The target is a bacterial acyltransferase: THGIYYQANGRLSIGKGTYIAPNVGLITENHDVSEPNKRAGAKDVIIGEKCWIGMNSVILPGVTLGDHTVVGAGAIVTKSFLEGYCVIAGNPAKKIKEIEK

The starting binder is a nanobody, numbered sequentially along its chain: QVQLVESGGGLVQPGGSLRLSCAASGIFFFIYDKGWYRQAPGKQRELVARSDSSGTTTYADSVKGRFTISRDNDKSTVYLQMNSLKPEDTAVYYCNIILNDPYIGREEESWGQGTQVTVSS

This is the structural model for those sequences.
């Protein structure tokens, strides 16, 4: 996928079968610069299996997306959507539609 | 490129049952709307049953209570369970999938080749 911006200060996990469209920002943050370290791992990005990450979207640090999450084009994802099976869109991204399992 | 493969058609006596299957490939099956349509000789293609990605279903009045649309997202397959079949149900049955979602920004529609269902004594 072309145009993906990845800031690798933290960890990024992308599940099997997930599609990432062009020009997606996946932004992680490493808390190790904070001493004592009280936030280790909190700014990782975890994307589940078979998600669709729409063009021009941005996933912010600390976000976890459950399996089968659809991120609409241009969305700014500021919080986690742990259950998956939904369409999220907008800035900030909100659940706009459930997807039946 | 989406490919749809239908199966399960055949010849059945009135009152009988058939289960149609439509296997999809090369797609994110769970985000599509799915449907079954039919066309009898000399008639226009008509909706039989439709299920959107949220699970909301719509049935033609002529099949309500007798036909059930369902799906298996893990197998990328949509089904049509046809019970209490009548001669009027004789037609070629077509599988259809549609993606038309402004948030995804893509339009896509695909049809299967059709499977014959014949209900006669």

Every structure and binding outcome here is a computational prediction, not a measurement.

## Variant 1

Problem: Is F28V/S53N/G105L predicted to be a poorer binder than the starting design?

Solution: No, it is a better binder in the model and becomes the current lead. In CDR1, Val28 keeps only target Trp52 among Phe28's partners. In CDR2, Asn53 retains serine's hydrogen bonds to target Lys97 and Glu100 and adds packing on Ile99. In CDR3, Leu105 reaches target Ala73, where glycine made no lasting contact. Binder Phe30, Leu99 and Arg106 also gain contacts, so no single mutation can be credited.

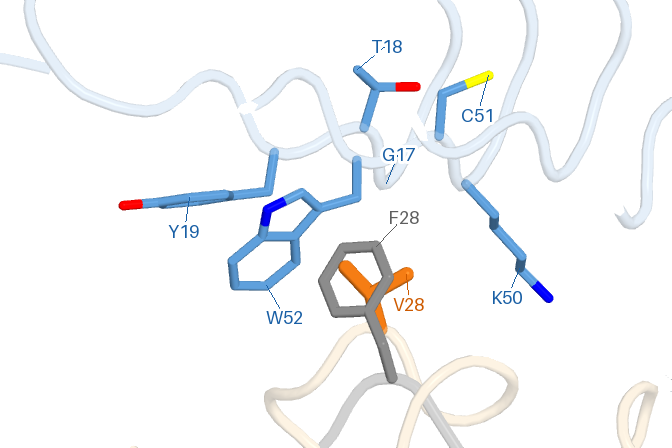
F28V near target Tyr19, Lys50 and Trp52, with the old side chain gray, the new one orange and the target blue. In every panel, a dashed line is a polar contact in that particular model; a bond that most other predictions lack is treated as absent in the text.

## Variant 2

Problem: Is V28F/S54K/Y103E expected to make the binder stickier?

Solution: No, it is predicted to be less sticky. Phe28 regains target Tyr19 and Lys50, and Lys54 lies against the like-charged target Lys97. Glu103 keeps the backbone hydrogen bond to target Ala73 but loses Val87, and its charge may suit the nonpolar Ala89 and Ile96 poorly. The contacts that binder Phe30, Leu99 and Arg106 had gained disappear.

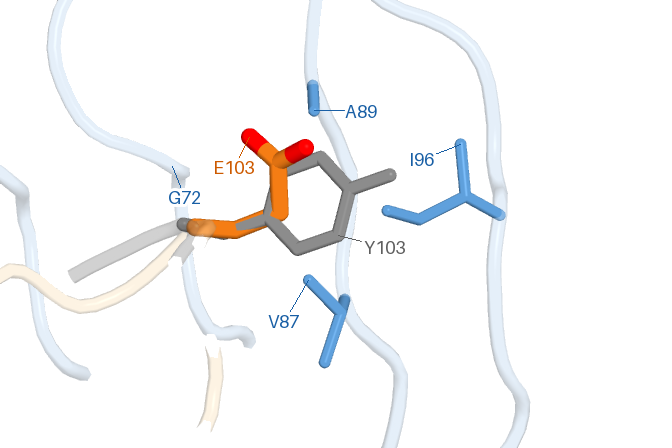
Y103E beside target Val87, Ala89 and Ile96.

## Variant 3

Problem: Does F30T weaken or strengthen predicted binding?

Solution: It weakens it. Binder Phe30 spans target His68, Val70, Tyr85 and Ile99, whereas threonine reaches only His68. It forms a hydrogen bond there, but neither this nor new contacts from binder Ile31 and Ser54 seems to make up for the ring's broad nonpolar cover.

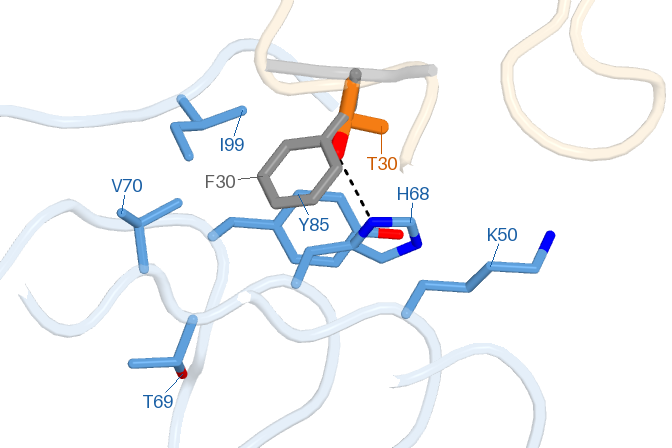
F30T among target His68, Val70, Tyr85 and Ile99.

## Variant 4

Problem: Does F30Y/Y32F strengthen or weaken the modelled complex?

Solution: It weakens it greatly. Tyr30 packs against target Lys50 and hydrogen-bonds to its backbone but gives up Tyr85. Phe32 loses the faint contact Tyr32 had with target Trp52. The added hydroxyl may pull ring 30 out of place, though either mutation could be responsible.

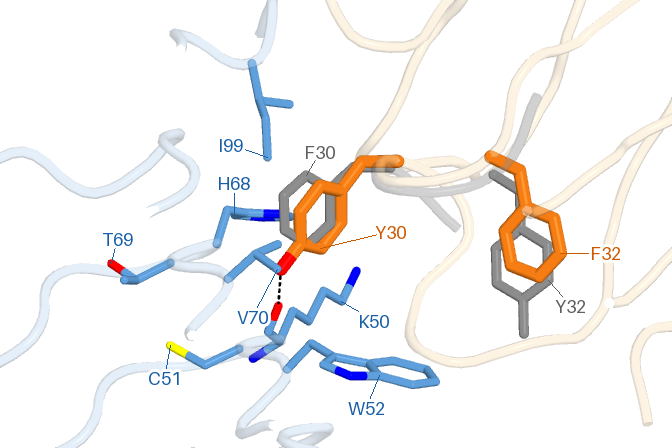
F30Y/Y32F with target Lys50, Trp52, His68 and Val70.

## Variant 5

Problem: Is S54I/I104V/R106M a poorer binder than the current lead in the model?

Solution: No, it is predicted to bind better and takes over as the lead. Ile54, like serine, only grazes target Lys97, Glu98 and Glu100. Val104 keeps target Trp52 but loses Val70, and Met106 keeps Trp52 while giving up arginine's hydrogen bond to Tyr19. An uncharged neighbor may suit the tryptophan ring, but the contacts alone do not explain the gain.

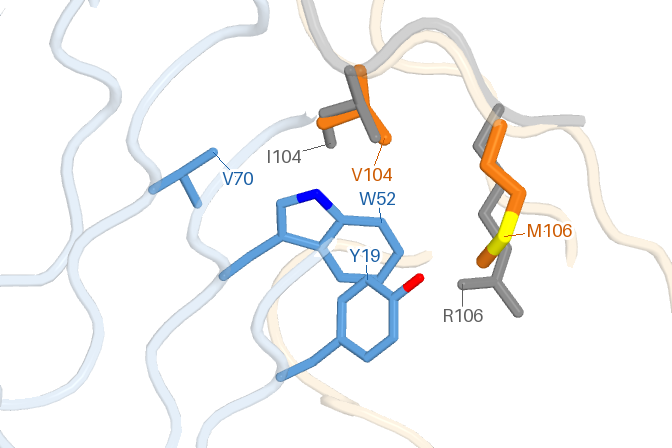
I104V/R106M near target Tyr19, Trp52 and Val70.

## Variant 6

Problem: Should V28I/P102R/M106L make the binder stickier?

Solution: No, the prediction is less sticky. The longer Ile28 adds target Tyr19 and Lys50, Leu106 rests on target Trp52 as methionine did, and neither residue at binder position 102 holds a contact. Touching more of the target is evidently no guarantee, and the cause of the decline is unclear.

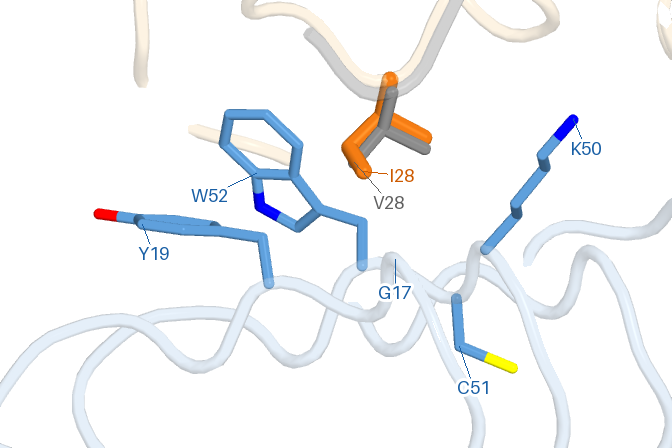
V28I beside target Tyr19, Lys50 and Trp52.

## Variant 7

Problem: Is N53T/V104T predicted to weaken or strengthen binding?

Solution: It weakens it sharply, and the model finds no reliable placement for the binder. In the current lead, Asn53 packs on target Ile99 and pairs backbones with Glu100, while Val104 rests on target Trp52. Threonine adds branching near the backbone at the first site and polarity at the second; either could be disruptive.

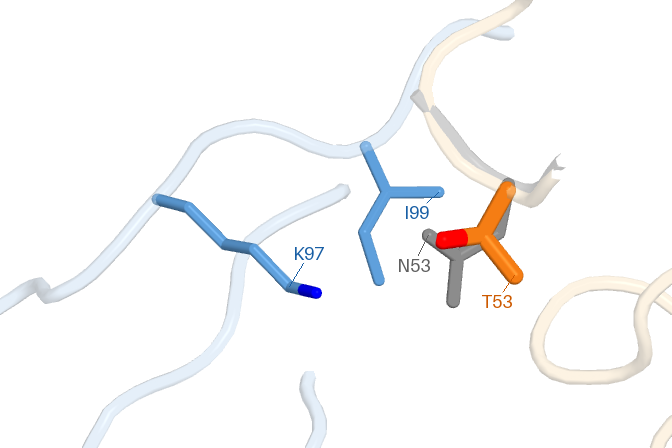
N53T near target Lys97 and Ile99.

## Variant 8

Problem: Does D101Y/V104D strengthen or weaken the predicted complex?

Solution: It weakens it severely, leaving the binding position uncertain. Tyrosine cannot form the salt bridge that binder Asp101 makes with target Lys97. Asp104 puts a charge where valine met target Trp52, and shielding a charge from water is generally costly.

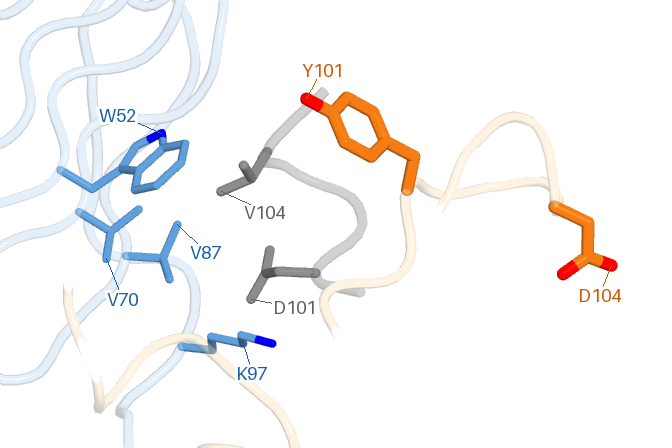
D101Y/V104D laid onto the earlier design's pose, with target Trp52, Val70, Val87 and Lys97.

## Variant 9

Problem: Is F30Y/Y32Q/L99M expected to bind more poorly than the current lead?

Solution: Yes, far more poorly, with no dependable docking. The mutations alter binder Phe30 on its largely nonpolar patch and two neighbors of target Trp52, binder Tyr32 and Leu99. Both variants with Tyr30 fare badly, but both also replace Tyr32, so the blame cannot be divided.

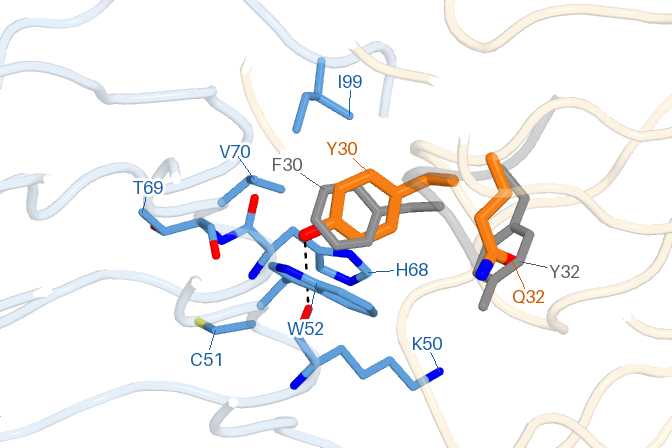
F30Y/Y32Q with target Lys50, Trp52, His68 and Val70.

## Variant 10

Problem: Does I31Y make the modelled binder stickier?

Solution: Yes, stickier, and it is the new lead. Binder Ile31 touches only target Trp52, while tyrosine also covers Val70, Val87 and Ile99, and binder Tyr32 now settles on Trp52. This wider nonpolar packing apparently outweighs the losses: Asp101's salt bridge, Asn73's hydrogen bond and Tyr103's contact with target Ala89.

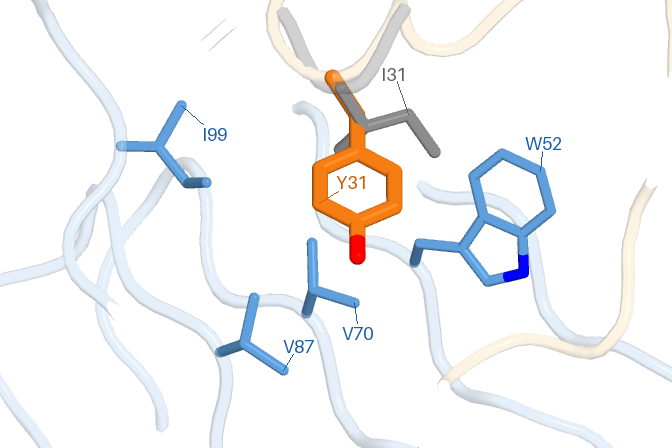
I31Y among target Trp52, Val70, Val87 and Ile99.

## Variant 11

Problem: Does V28P weaken or strengthen binding in the prediction?

Solution: It weakens it greatly. Pro28 keeps target Trp52 and adds Tyr19, and binder Asn73 recovers its hydrogen bond, but binder Phe30 loses target Tyr85. Proline restricts the backbone and may shift the CDR1 loop that presents Phe30 and Tyr31.

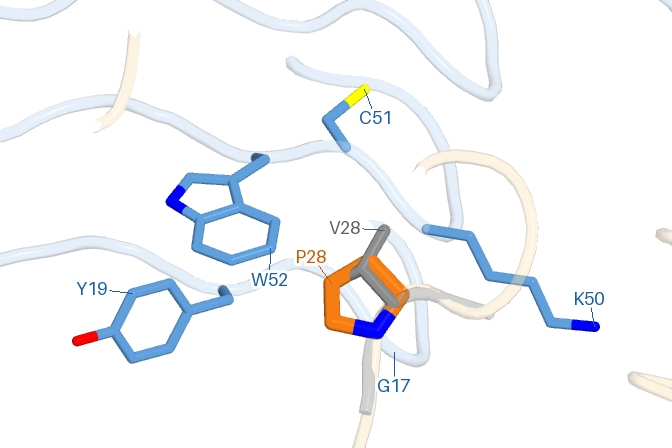
V28P beside target Tyr19 and Trp52.

## Variant 12

Problem: Is I54K expected to strengthen or weaken the complex?

Solution: It weakens it drastically, and no trustworthy arrangement emerges. Binder Ile54 only brushes target Lys97, Glu98 and Glu100, so lost packing explains little. Repulsion from Lys97 is possible despite the nearby glutamates, and would fit the decline of variant 2, which also carries Lys54.

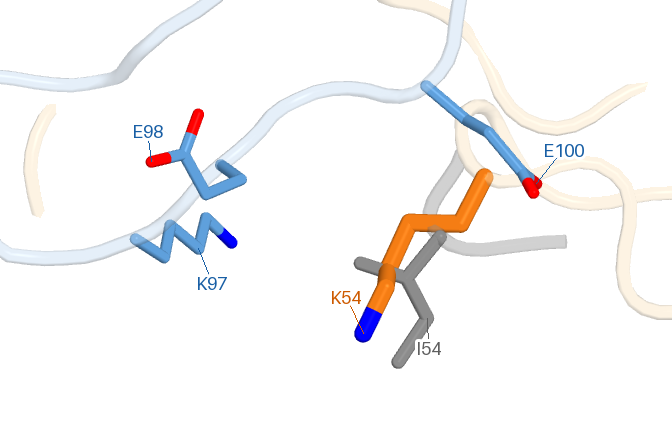
I54K near target Lys97, Glu98 and Glu100.

## Variant 13

Problem: Is N100D/P102E predicted to be a poorer binder than the current lead?

Solution: No, it is computed to bind better, and both mutations are kept. Neither CDR3 position holds a lasting target contact before or after, so contacts cannot explain this. Added negative charge or a freer loop backbone might help indirectly.

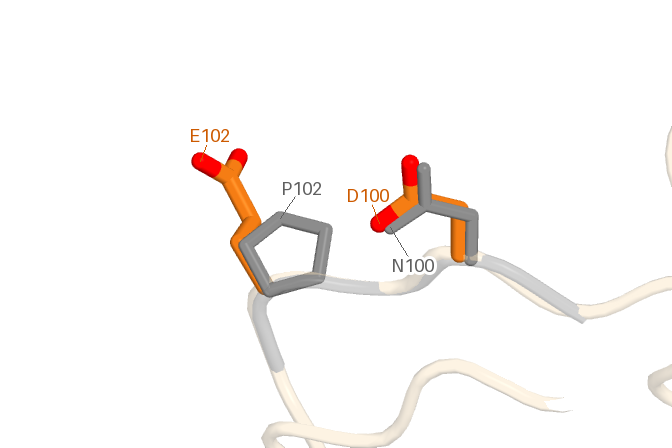
N100D/P102E, with no target residue close enough to be drawn.

## Variant 14

Problem: Is Y31I/N53S/M106Y predicted to make the binder stickier?

Solution: No, much less sticky. Ile31 loses target Val87 and Ile99, Ser53 also lets go of Ile99, and binder Tyr32 leaves target Trp52. Tyr106 still packs on Trp52. Asp101's salt bridge and a little packing elsewhere return, but apparently cannot offset the thinner nonpolar cover.

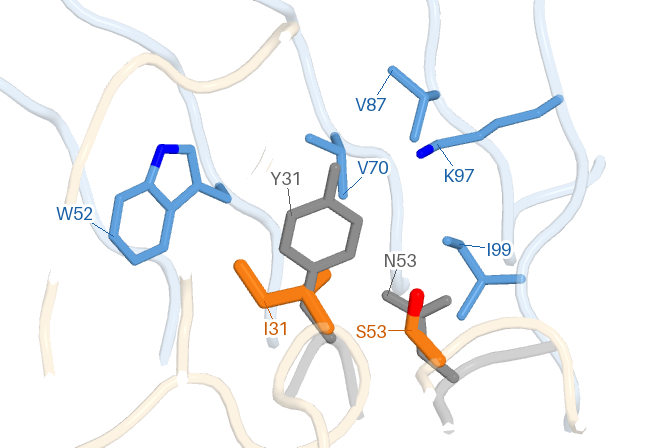
Y31I/N53S with target Trp52, Val70, Val87 and Ile99.

## Variant 15

Problem: Does L99V weaken or strengthen computed binding?

Solution: Neither; it holds about steady, and the current lead keeps Leu99. Leucine packs on target Trp52, which the shorter valine scarcely reaches. With several other binder side chains around that ring, this contact seems dispensable.

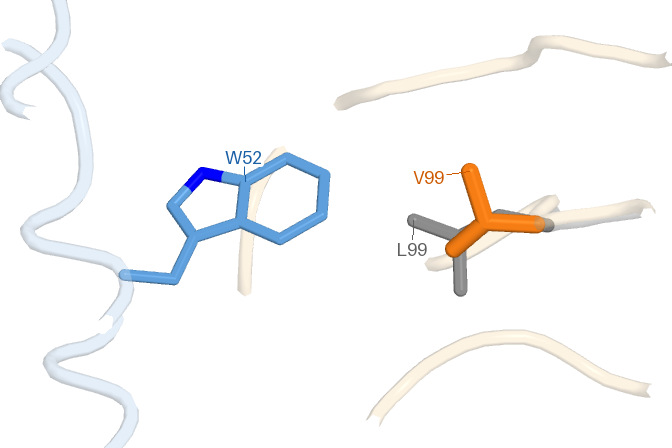
L99V beside target Trp52.

## Variant 16

Problem: Does Y31I/N53S/I54S strengthen or weaken the complex in the model?

Solution: It weakens it greatly. Ile31 and Ser53 again shed their predecessors' hold on target Ile99, and Ser54 remains marginal. Binder Phe30, Tyr32 and Tyr103 each lose a contact too. Binder Arg71 and Asp101 form salt bridges with target Glu100 and Lys97, yet these seem a poor trade for the packing.

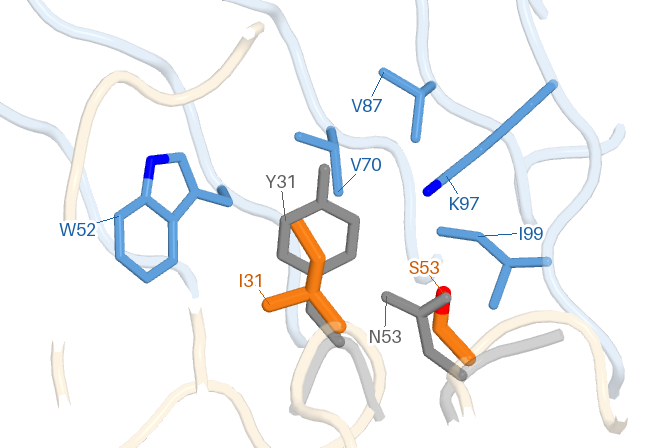
Y31I/N53S near target Val70, Val87, Lys97 and Ile99.

## Variant 17

Problem: Is V28F/F30W/Y31I a poorer predicted binder than the current lead?

Solution: Yes, far poorer. Phe28 adds target Tyr19 and Trp30 keeps phenylalanine's partners, but Ile31 gives up target Val87 and Ile99. The same salt bridges return, while binder Tyr32 leaves target Trp52 and framework Asp74 loses its backbone hydrogen bond to target Lys50. Losing Tyr31 probably contributes, though the bulkier rings may too.

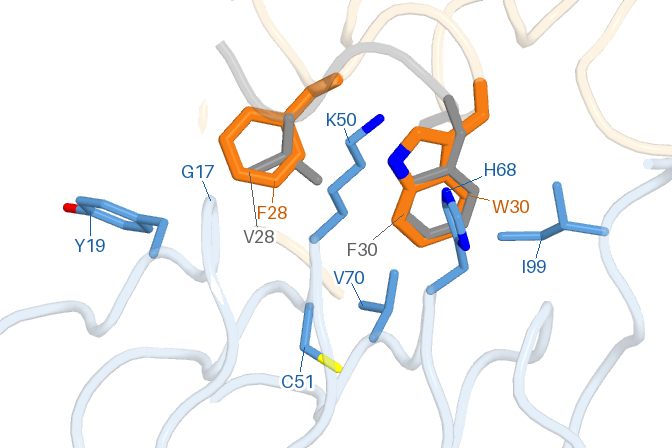
V28F/F30W with target Tyr19, Lys50, His68, Val70 and Ile99.

## Variant 18

Problem: Does Y32R/V104P make the binder stickier in the prediction?

Solution: No, far less sticky, and the model cannot place it with confidence. Binder Tyr32 and Val104 both pack on target Trp52 in the current lead. Arginine brings a charge to that cluster, and proline may distort the backbone beside binder Tyr103, which hydrogen-bonds to target Ala73.

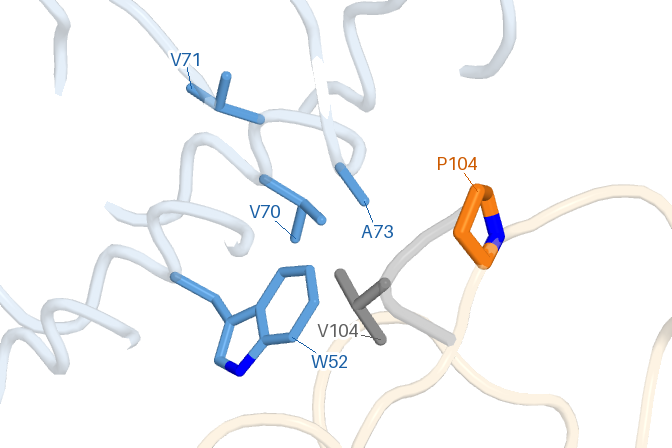
V104P near target Trp52, Val70 and Ala73.

## What the target wants

The best design overall is variant 13, carrying F28V/I31Y/S53N/S54I/N100D/P102E/I104V/G105L/R106M. It is predicted to bind far better than the start, with a confidently modelled interface.

Its sequence is: QVQLVESGGGLVQPGGSLRLSCAASGIVFFYYDKGWYRQAPGKQRELVARSDNIGTTTYADSVKGRFTISRDNDKSTVYLQMNSLKPEDTAVYYCNIILDDEYVLMEEESWGQGTQVTVSS

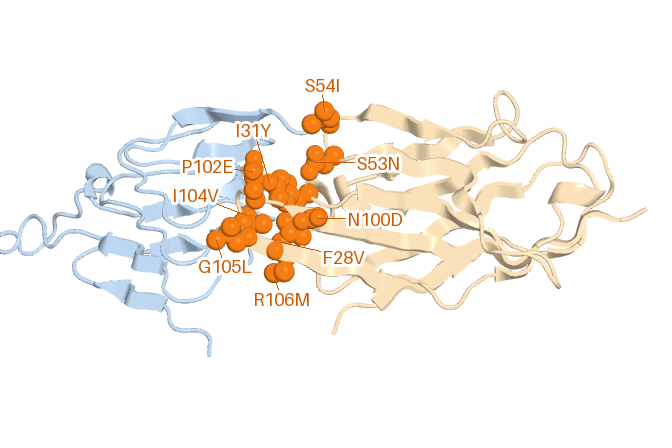
The final complex, with the target pale blue, the binder pale orange and side chains that differ from the start as orange spheres.

The predictions favor broad nonpolar packing on the target's strands. Single mutations support aromatic rings at binder positions 30 and 31: Phe30 over target His68, Val70, Tyr85 and Ile99, and Tyr31 over Trp52, Val70, Val87 and Ile99. Target Trp52 is further surrounded by uncharged binder side chains, Val28, Tyr32, Leu99, Val104 and Met106, of which Leu99 can be shortened with little effect.

Backbone hydrogen bonds tie binder Asn53 to target Glu100, Asp74 to Lys50 and Tyr103 to Ala73. Asn53, Tyr103 and Leu105 add packing, and acidic residues at binder positions 100 and 102 are favored as a pair.

The predictions disfavor Pro28, Thr30 and Lys54 in the binder. Tyr30 and a polar residue or proline at 104 also look risky, though they appear only alongside other mutations. Extra salt bridges or contact with target Tyr19 are not expected to compensate for lost central packing.